# Reading the Interface Between a Nanobody and a Cupin Domain

The binder covers one face of a small cupin domain-containing protein from Bacillaceae. Strands bearing several aromatic side chains form the middle of that face, and loops with many polar and acidic groups border it. The binder is a nanobody that reaches this surface with all three CDR loops. Every structure here is computed, and the binding changes are a model's forecasts, not laboratory observations. Residues are numbered sequentially along each chain.

Target, the cupin domain: MENIFNLQELMNKFKGSEHSYNEFFNTSSMSVGIYELKAGEIDTQQPHTEDELYFIISGESQMFVGENHFTVKDGSFVFVEKNVKHQFYDIKKDLTVIVIFSPAEYTLAK

Starting nanobody, the first working design: QVQLQESGGGLVQPGGSLRLSCAASGDISGINIVGWYRQAPGHQRELVAVKYGDYASDYTESVKGRFTISRDNARKMVYLQMNSLKPEDTAVYYCNAIRNDSPSLKEPPDKYWGQGTQVTVSS

Predicted complex (target, then binder):
Amino acid sequence: MENIFNLQELMNKFKGSEHSYNEFFNTSSMSVGIYELKAGEIDTQQPHTEDELYFIISGESQMFVGENHFTVKDGSFVFVEKNVKHQFYDIKKDLTVIVIFSPAEYTLAK
Amino acid sequence: QVQLQESGGGLVQPGGSLRLSCAASGDISGINIVGWYRQAPGHQRELVAVKYGDYASDYTESVKGRFTISRDNARKMVYLQMNSLKPEDTAVYYCNAIRNDSPSLKEPPDKYWGQGTQVTVSS
Repeated sequence: MENIFNLQELMNKFKGSEHSYNEFFNTSSMSVGIYELKAGEIDTQQPHTEDELYFIISGESQMFVGENHFTVKDGSFVFVEKNVKHQFYDIKKDLTVIVIFSPAEYTLAK
Repeated sequence: QVQLQESGGGLVQPGGSLRLSCAASGDISGINIVGWYRQAPGHQRELVAVKYGDYASDYTESVKGRFTISRDNARKMVYLQMNSLKPEDTAVYYCNAIRNDSPSLKEPPDKYWGQGTQVTVSS
């Protein structure tokens, strides 16, 4: 398992991927990936069974987490508790987002 | 399987109104995002409106303030109310539904489309 990752190298590696979300780190206690959405795109995600921390590397959009609505932009951190509905919407600038799950994504799913 | 059927298209004069309806049938459990797209001849299909459950609705800039998406879950219907119609709104309008049953970002959603209904705005 690698201990150091470079963002630009990861983004180059995932360039042309069919998927909006590309995981690059996974252990029993956490997983981390890059989530990318284009301006005007629909975010199709569902509530996750794990707690999440989002970090907006770049972009601008609206987001809801439960009943709370707010703007996200470069440098925003967003915490989403497990099983809470959330979506990016009204994406004005392409989003590049780091998503950290604890525990690893899909660990608690049945 | 989810099946979508649009209705309510037609010919209307500029400034007029139309209400498009989309009836959903089959296994609609897990449908949490619904929307309307349109495609004019020689153009790509474009998003018009999207509704994320009861949490948010969003619209392409050219229709903001004129179009309203709504959903009636009891009747399994999605609507697009189109007011102050312009010739530029002429297109085939498609209902769209998205099911994502997976809590994993690694799994793609299922997307369903209707067959389309023509809206023509002409004097």

In the starting model, the binder's L105 sat among the target's Y21, Y35, Q45, H48, V99 and F101, beside a salt bridge from K106 to the target's E23. In CDR2, Y52 and Y55 both met the target's F64. I33 of CDR1 and I98 of CDR3 shared the target's I42 and T44.

## The CDR3 arm and the strand aromatics

The opening variant carried D58V + L105M, one edit in CDR2 and one in CDR3. The predicted effect was neutral, and the working design stayed as it was. D58 had hydrogen-bonded to the backbone of the target's D90, with the two negative charges close together; V58 simply touched Y89 and D90. M105 kept most of L105's neighbors but lost Q45. Relief from the like charges may have offset the lost hydrogen bond.

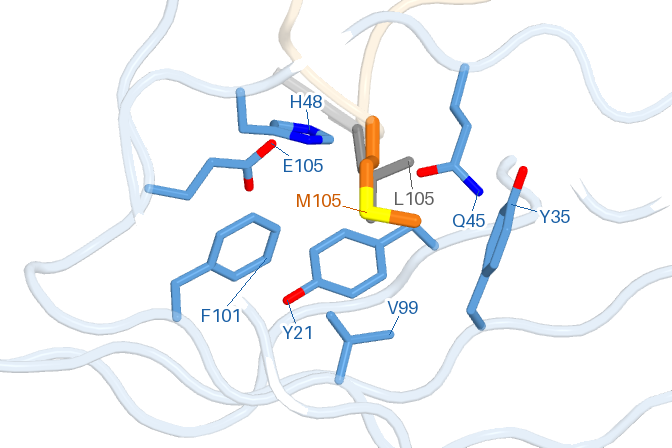
D58V + L105M variant, close-up of L105M with the old side chain in gray, the new one in orange and the target's Y21, Y35, Q45, H48, V99, F101 and E105 in blue. The close-ups each come from a single predicted structure, whose polar contacts are dashed; the text follows the consensus of the predictions, so the two can differ.

Next came L105M + P108E, both in CDR3. This variant was a better predicted binder and became the working design. M105 still met the target's Y21, Y35, H48 and F101 and kept its backbone hydrogen bond to E105, though Q45 and V99 dropped away. P108 had made no steady contact, whereas E108 hydrogen-bonded to the target's H19. That new polar partner may have helped, but the two edits were not separated.

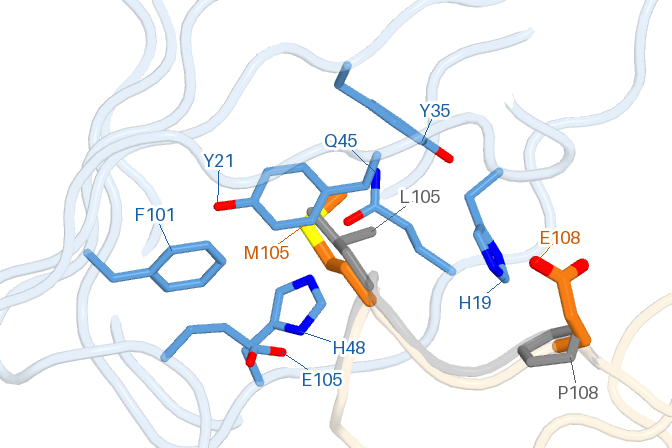
L105M + P108E with the target's H19, Y21, Y35, Q45, H48, F101 and E105.

The following variant combined D101Y + S104F, again in CDR3. Its modelled interaction was weaker, so neither edit was kept. The backbone of D101 had hydrogen-bonded to the target's Q46; Y101 made only slight contact with T44, Q45 and Q46. S104 had hydrogen-bonded to E105 and touched Y106, while F104 turned to Y21, Y35, H48, F101 and E105. The backbone hydrogen bond from P103 to H48 also disappeared. The added aromatic contact probably did not repay the lost polar ones.

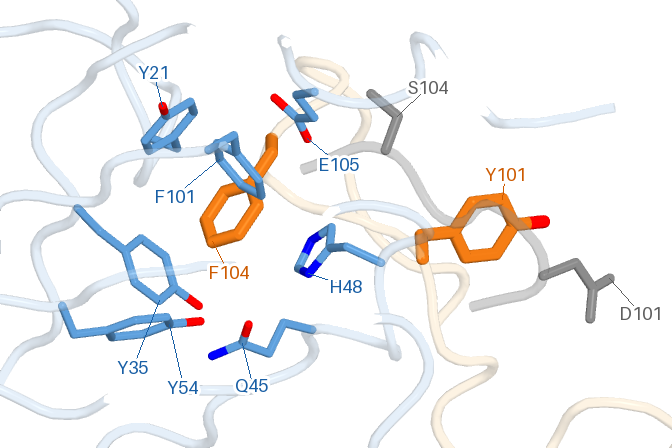
S104F + D101Y, with the old binder laid onto the new pose, and the target's Y21, Y35, Q45, H48, Y54, F101 and E105.

I98D + S102Q changed two more CDR3 positions. The variant was expected to reduce affinity, and the working design was unchanged. I98 had rested against the target's I42 and T44; D98 only grazed T44. The backbone hydrogen bond from S102 to Q46 gave way to one between Q102 and Y106, and E108 lost its bond to H19. A charged group is likely a poor substitute for a greasy one beside I42.

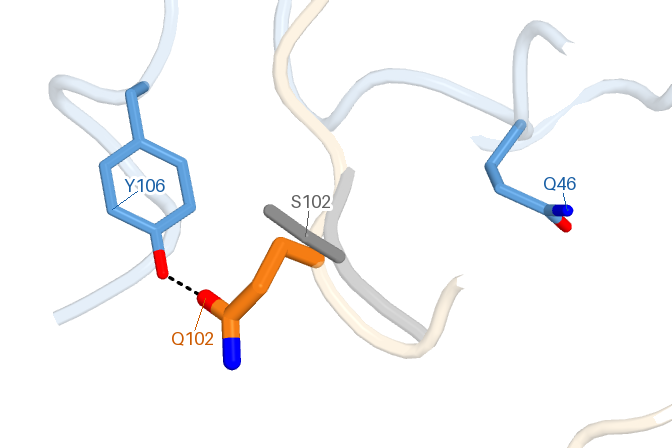
S102Q with the target's Q46 and Y106.

## The CDR2 face

Y55N + R99K paired a CDR2 edit with one in CDR3. The pair was predicted to boost binding, and both edits were carried forward. Y55 had lain against the target's F64, G66 and K85. N55 kept F64 and the backbone hydrogen bond to H69, and its side chain gained a hydrogen bond to the backbone of G66. Position 99 had no steady target contact before or after. The new polar bond is a possible reason, though the edits arrived together.

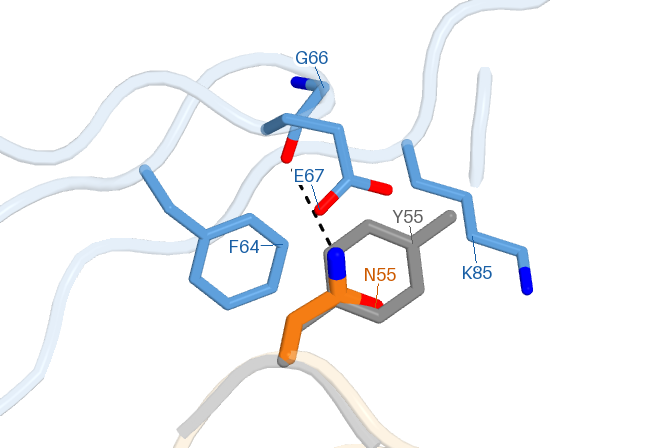
Y55N with the target's F64, G66, E67 and K85.

Y52P + N100T edited CDR2 and CDR3. The predicted effect was strongly negative, and the working design stood. Y52 had contacted the target's F64, Q87 and Y89 and hydrogen-bonded to the backbone of D43, while N100 had contacted and hydrogen-bonded to Q46. Neither replacement could be placed reliably by the model, so its new contacts are unknown. Proline offers neither tyrosine's aromatic ring nor its hydroxyl, which may account for part of the loss.

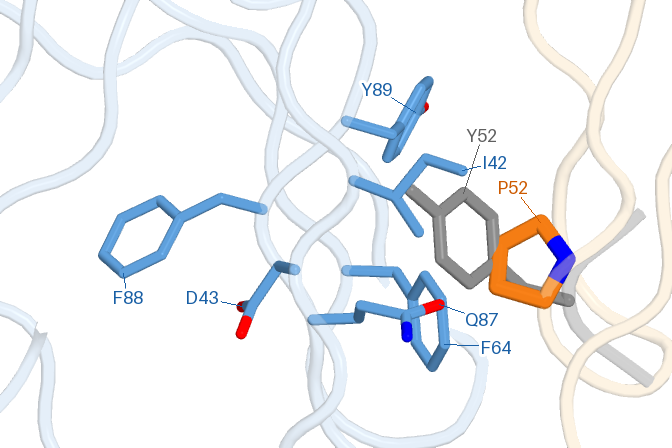
Y52P with the target's I42, D43, F64, Q87, F88 and Y89.

N32Q + Y52W touched CDR1 and CDR2. The result was a poorer predicted binder, and neither edit was adopted. W52 kept all of Y52's contacts, including the hydrogen bond to the backbone of the target's D43, and added I42. N32 had lacked a steady contact, and Q32 merely brushed K85. Elsewhere, I98 lost I42. Trading one aromatic for a larger one gained contact yet not predicted affinity, and the contacts do not clearly say why.

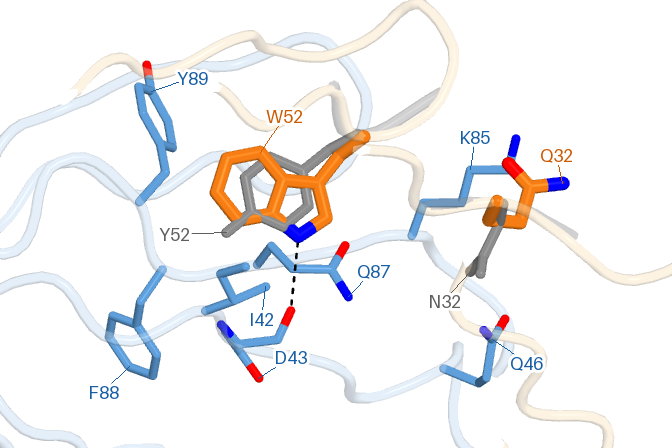
Y52W + N32Q with the target's I42, D43, Q46, K85, Q87, F88 and Y89.

D58V + K111Y joined a CDR2 edit to one near the end of CDR3. The modelled interaction grew stronger, and both edits entered the working design. As before, V58 gave up D58's hydrogen bond to the backbone of the target's D90 and kept contact with Y89 and D90. K111 had touched nothing steadily; Y111 made slight contact with T44. N32 also gained a hydrogen bond to Q46, and I33 and Y52 reached I42. Removing the like charge near D90 may have contributed, but D58V had been neutral beside L105M, so the credit stays shared.

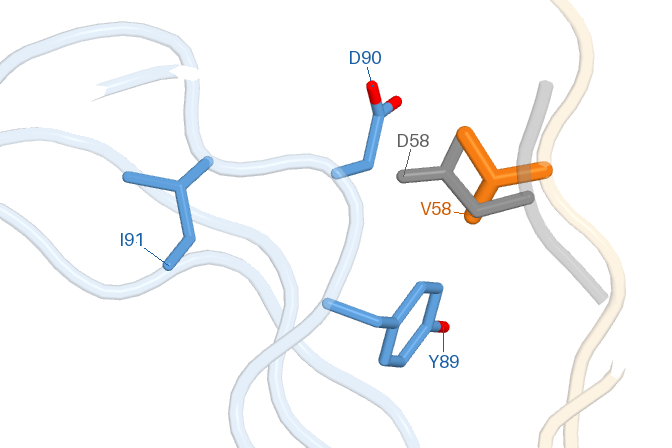
D58V with the target's Y89, D90 and I91.

N55Y + D110E returned tyrosine to CDR2 and lengthened an acidic side chain in CDR3. Predicted binding was essentially level with the working design, which was retained. Y55 regained the target's G66 and K85 while keeping F64 and the backbone hydrogen bond to H69. Position 110 had no steady contact in either form. On this evidence, both the small polar side chain and the larger aromatic one suit position 55.

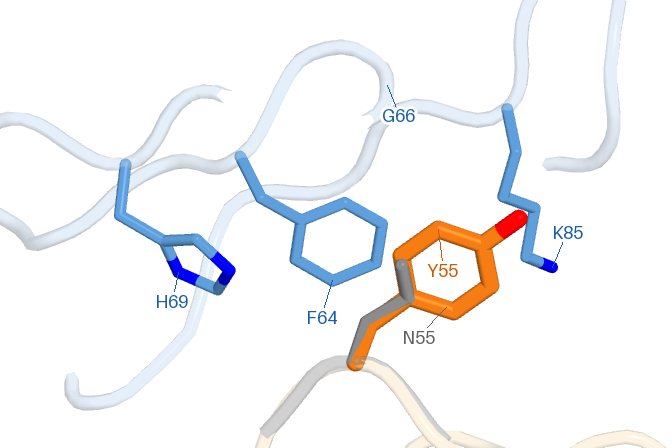
N55Y with the target's F64, G66, H69 and K85.

## Around the target's I42 and T44

I98L + Y111Q altered two CDR3 residues. The variant was predicted to bind far more weakly, leaving the working design in place. I98 had made firm contact with the target's I42 and T44, but L98 met them only lightly. Q111 lost Y111's slight touch on T44. K106 also lost its salt bridge with E105, and E108 its hydrogen bond to H19. Leucine is as greasy as isoleucine but differently shaped, so fit may matter here; the edits were not separated.

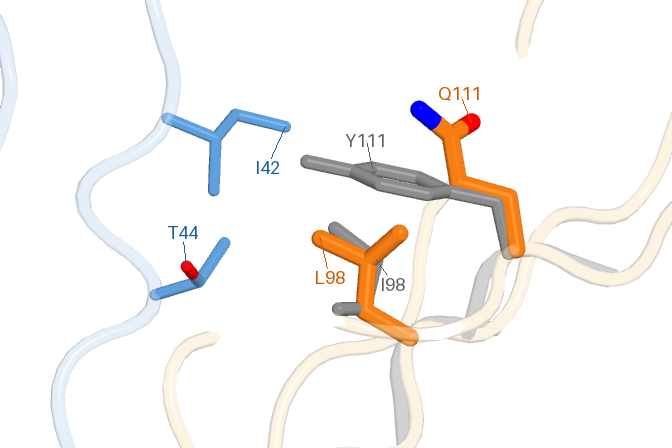
I98L + Y111Q with the target's I42 and T44.

N55V + Y111Q combined CDR2 and CDR3 edits. Predicted binding fell sharply, and neither edit was kept. V55 still touched the target's F64, but the backbone hydrogen bond to H69 was gone. Q111 again had no steady contact, where Y111 had lightly met T44. The missing hydrogen bond and the missing aromatic side chain are both plausible causes.

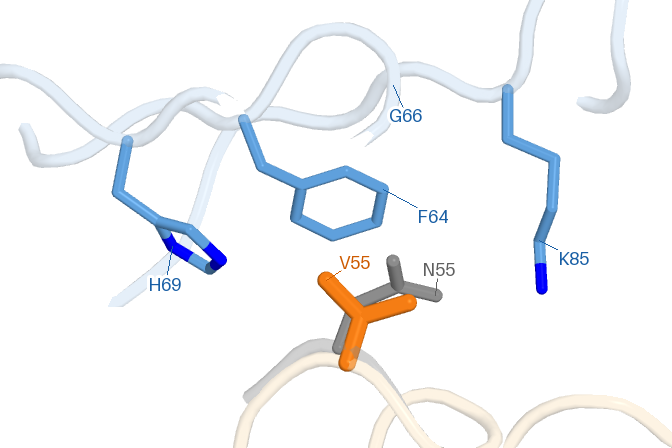
N55V with the target's F64, G66, H69 and K85.

I98L + S104N placed both edits in CDR3. This was a much poorer predicted binder, and the working design held. L98 kept the target's T44 but lost I42. N104 still touched Y106 but lacked S104's hydrogen bond to E105. K106 lost its salt bridge with E105, and N32 its hydrogen bond to Q46. The weakened polar links to E105 probably mattered, alongside the change at I98.

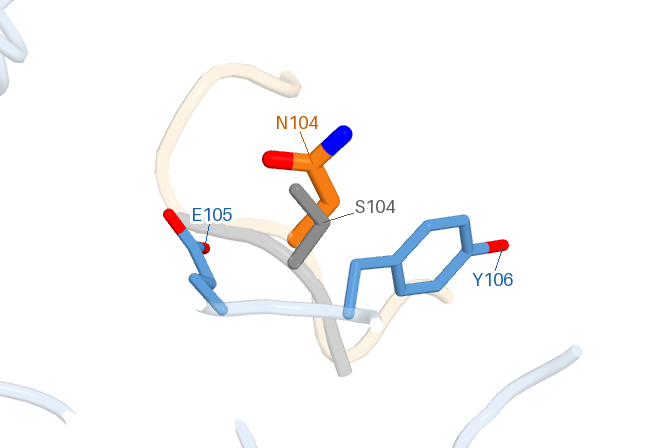
S104N with the target's E105 and Y106.

V50L + K106D edited CDR2 and CDR3. The variant was expected to reduce affinity and was set aside. L50 kept V50's contact with the target's I42. K106 had formed salt bridges with E23 and E105; D106 instead made contact and a backbone hydrogen bond with H19, while E108 lost its own bond there. Replacing a positive charge with a negative one near two acids is a likely cause, though V50L was not tested alone.

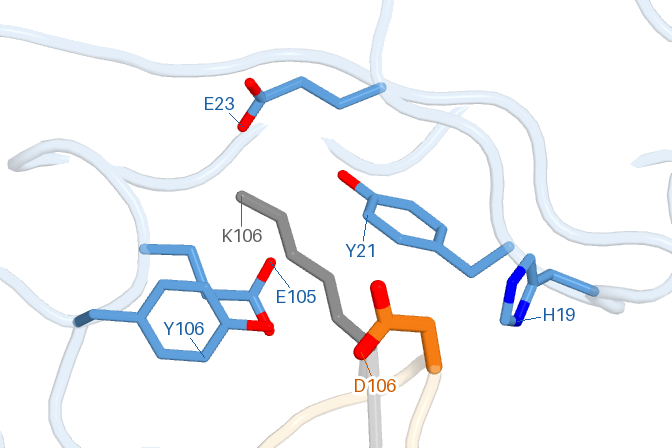
K106D with the target's H19, Y21, E23, E105 and Y106.

## Where the three CDRs close over the surface

Y52H + P109I changed CDR2 and CDR3. The predicted loss was large, and the working design remained. Y52 had spanned the target's I42, F64, Q87 and Y89, and P109 had rested on T44. The model gave no dependable position for either new side chain. Histidine is aromatic but smaller and more polar than tyrosine, which may suit this mostly greasy patch less well.

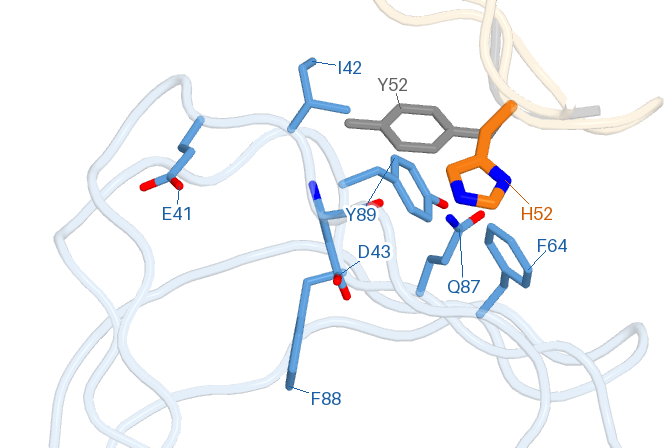
Y52H, laid onto the earlier design's pose, with the target's E41, I42, D43, F64, Q87, F88 and Y89.

P103Y + Y111D made two CDR3 edits. Predicted binding dropped heavily, and both were left out. Y103 kept P103's contact with the target's Y106 but not its backbone hydrogen bond to H48. D111 lost Y111's slight contact with T44. The lost backbone bond may be part of the reason; the separate effect of D111 is unknown.

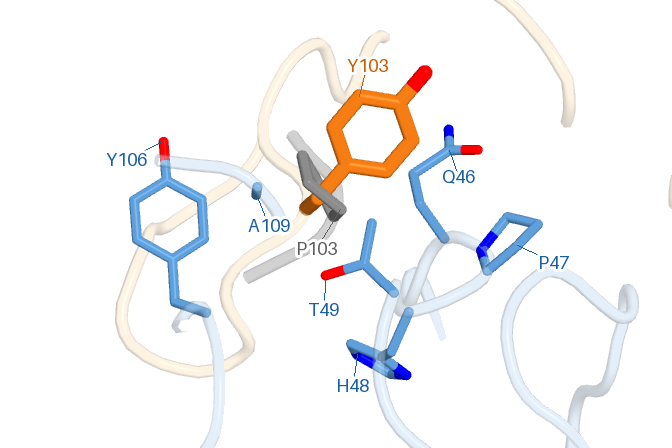
P103Y with the target's Q46, P47, H48, T49, Y106 and A109.

I33A + P109N edited CDR1 and CDR3. The computed interaction was far weaker, so the working design did not change. I33 had covered the target's I42 and T44, and P109 had touched T44. Neither replacement settled into a trustworthy position. Alanine's much smaller side chain would be expected to cover less of I42, but P109N may also have contributed.

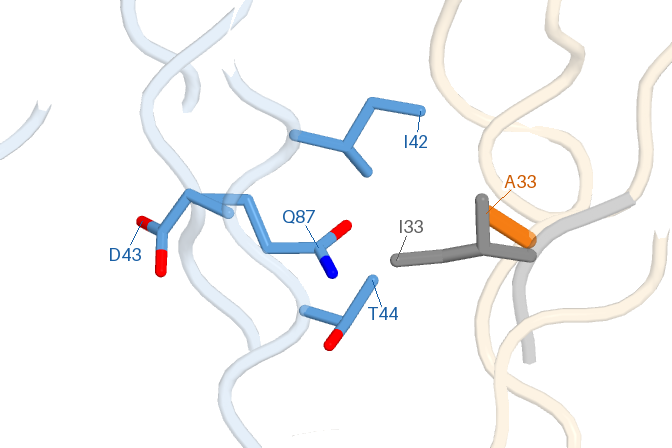
I33A with the target's I42, D43, T44 and Q87.

Y52R + P103R put arginine into both CDR2 and CDR3. The predicted effect was severely negative, and neither edit advanced. Y52 had met the target's I42, F64, Q87 and Y89; P103 had touched Y106 and hydrogen-bonded through its backbone to H48. Neither arginine could be positioned with confidence. Putting a charge where tyrosine had met greasy and aromatic groups is a plausible cost.

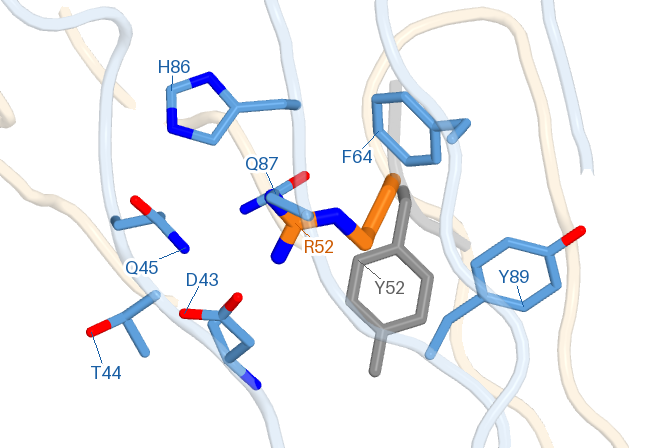
Y52R, laid onto the earlier design's pose, with the target's D43, T44, Q45, F64, H86, Q87 and Y89.

V58L + S104T edited CDR2 and CDR3. The variant was a poorer predicted binder, and the working design was kept. L58 retained the target's D90 but lost Y89. T104 preserved S104's hydrogen bond to E105 and its contact with Y106, yet K106 lost its salt bridge with E105. That lost charge pairing may have contributed, though neither edit can be blamed alone.

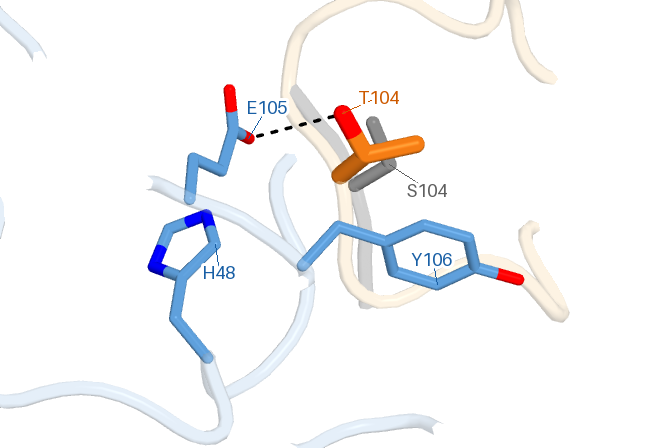
S104T with the target's H48, E105 and Y106.

That closed the series. The overall best was the design completed by D58V + K111Y, which also carried L105M, P108E, Y55N and R99K. It was predicted to bind far better than the start, with moderate confidence in its modelled interface.

Final design: QVQLQESGGGLVQPGGSLRLSCAASGDISGINIVGWYRQAPGHQRELVAVKYGDNASVYTESVKGRFTISRDNARKMVYLQMNSLKPEDTAVYYCNAIKNDSPSMKEEPDYYWGQGTQVTVSS

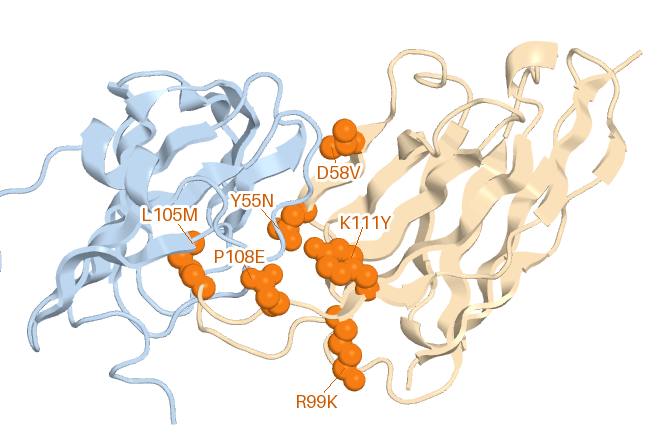
The whole final complex, with the target in pale blue, the binder in pale orange and the side chains that differ from the start as orange spheres.

## What this target wants from a binder

The predictions favor greasy side chains over the target's I42 and T44, supplied by I33, V50 and I98. Aspartate or leucine at 98 appeared only in weaker variants, always with a second edit. Y52 looks central: proline, tryptophan, histidine and arginine all accompanied losses. Position 55 accepted asparagine or tyrosine, while valine came with a large drop.

Near the target's E23 and E105, the predictions favor a positive charge at 106 and the small, polar S104. P103 is best left alone, since tyrosine and arginine there both came with heavy losses. M105 suits the strand aromatics, and E108 offers H19 a polar partner. Valine at 58 avoids a like charge near D90, and tyrosine at 111 is preferred over glutamine or aspartate, with the caveat that partners changed too.

What to avoid is an acid facing E23 and E105, a charge against the greasy I42 patch, and the assumption that more contact means stronger predicted binding.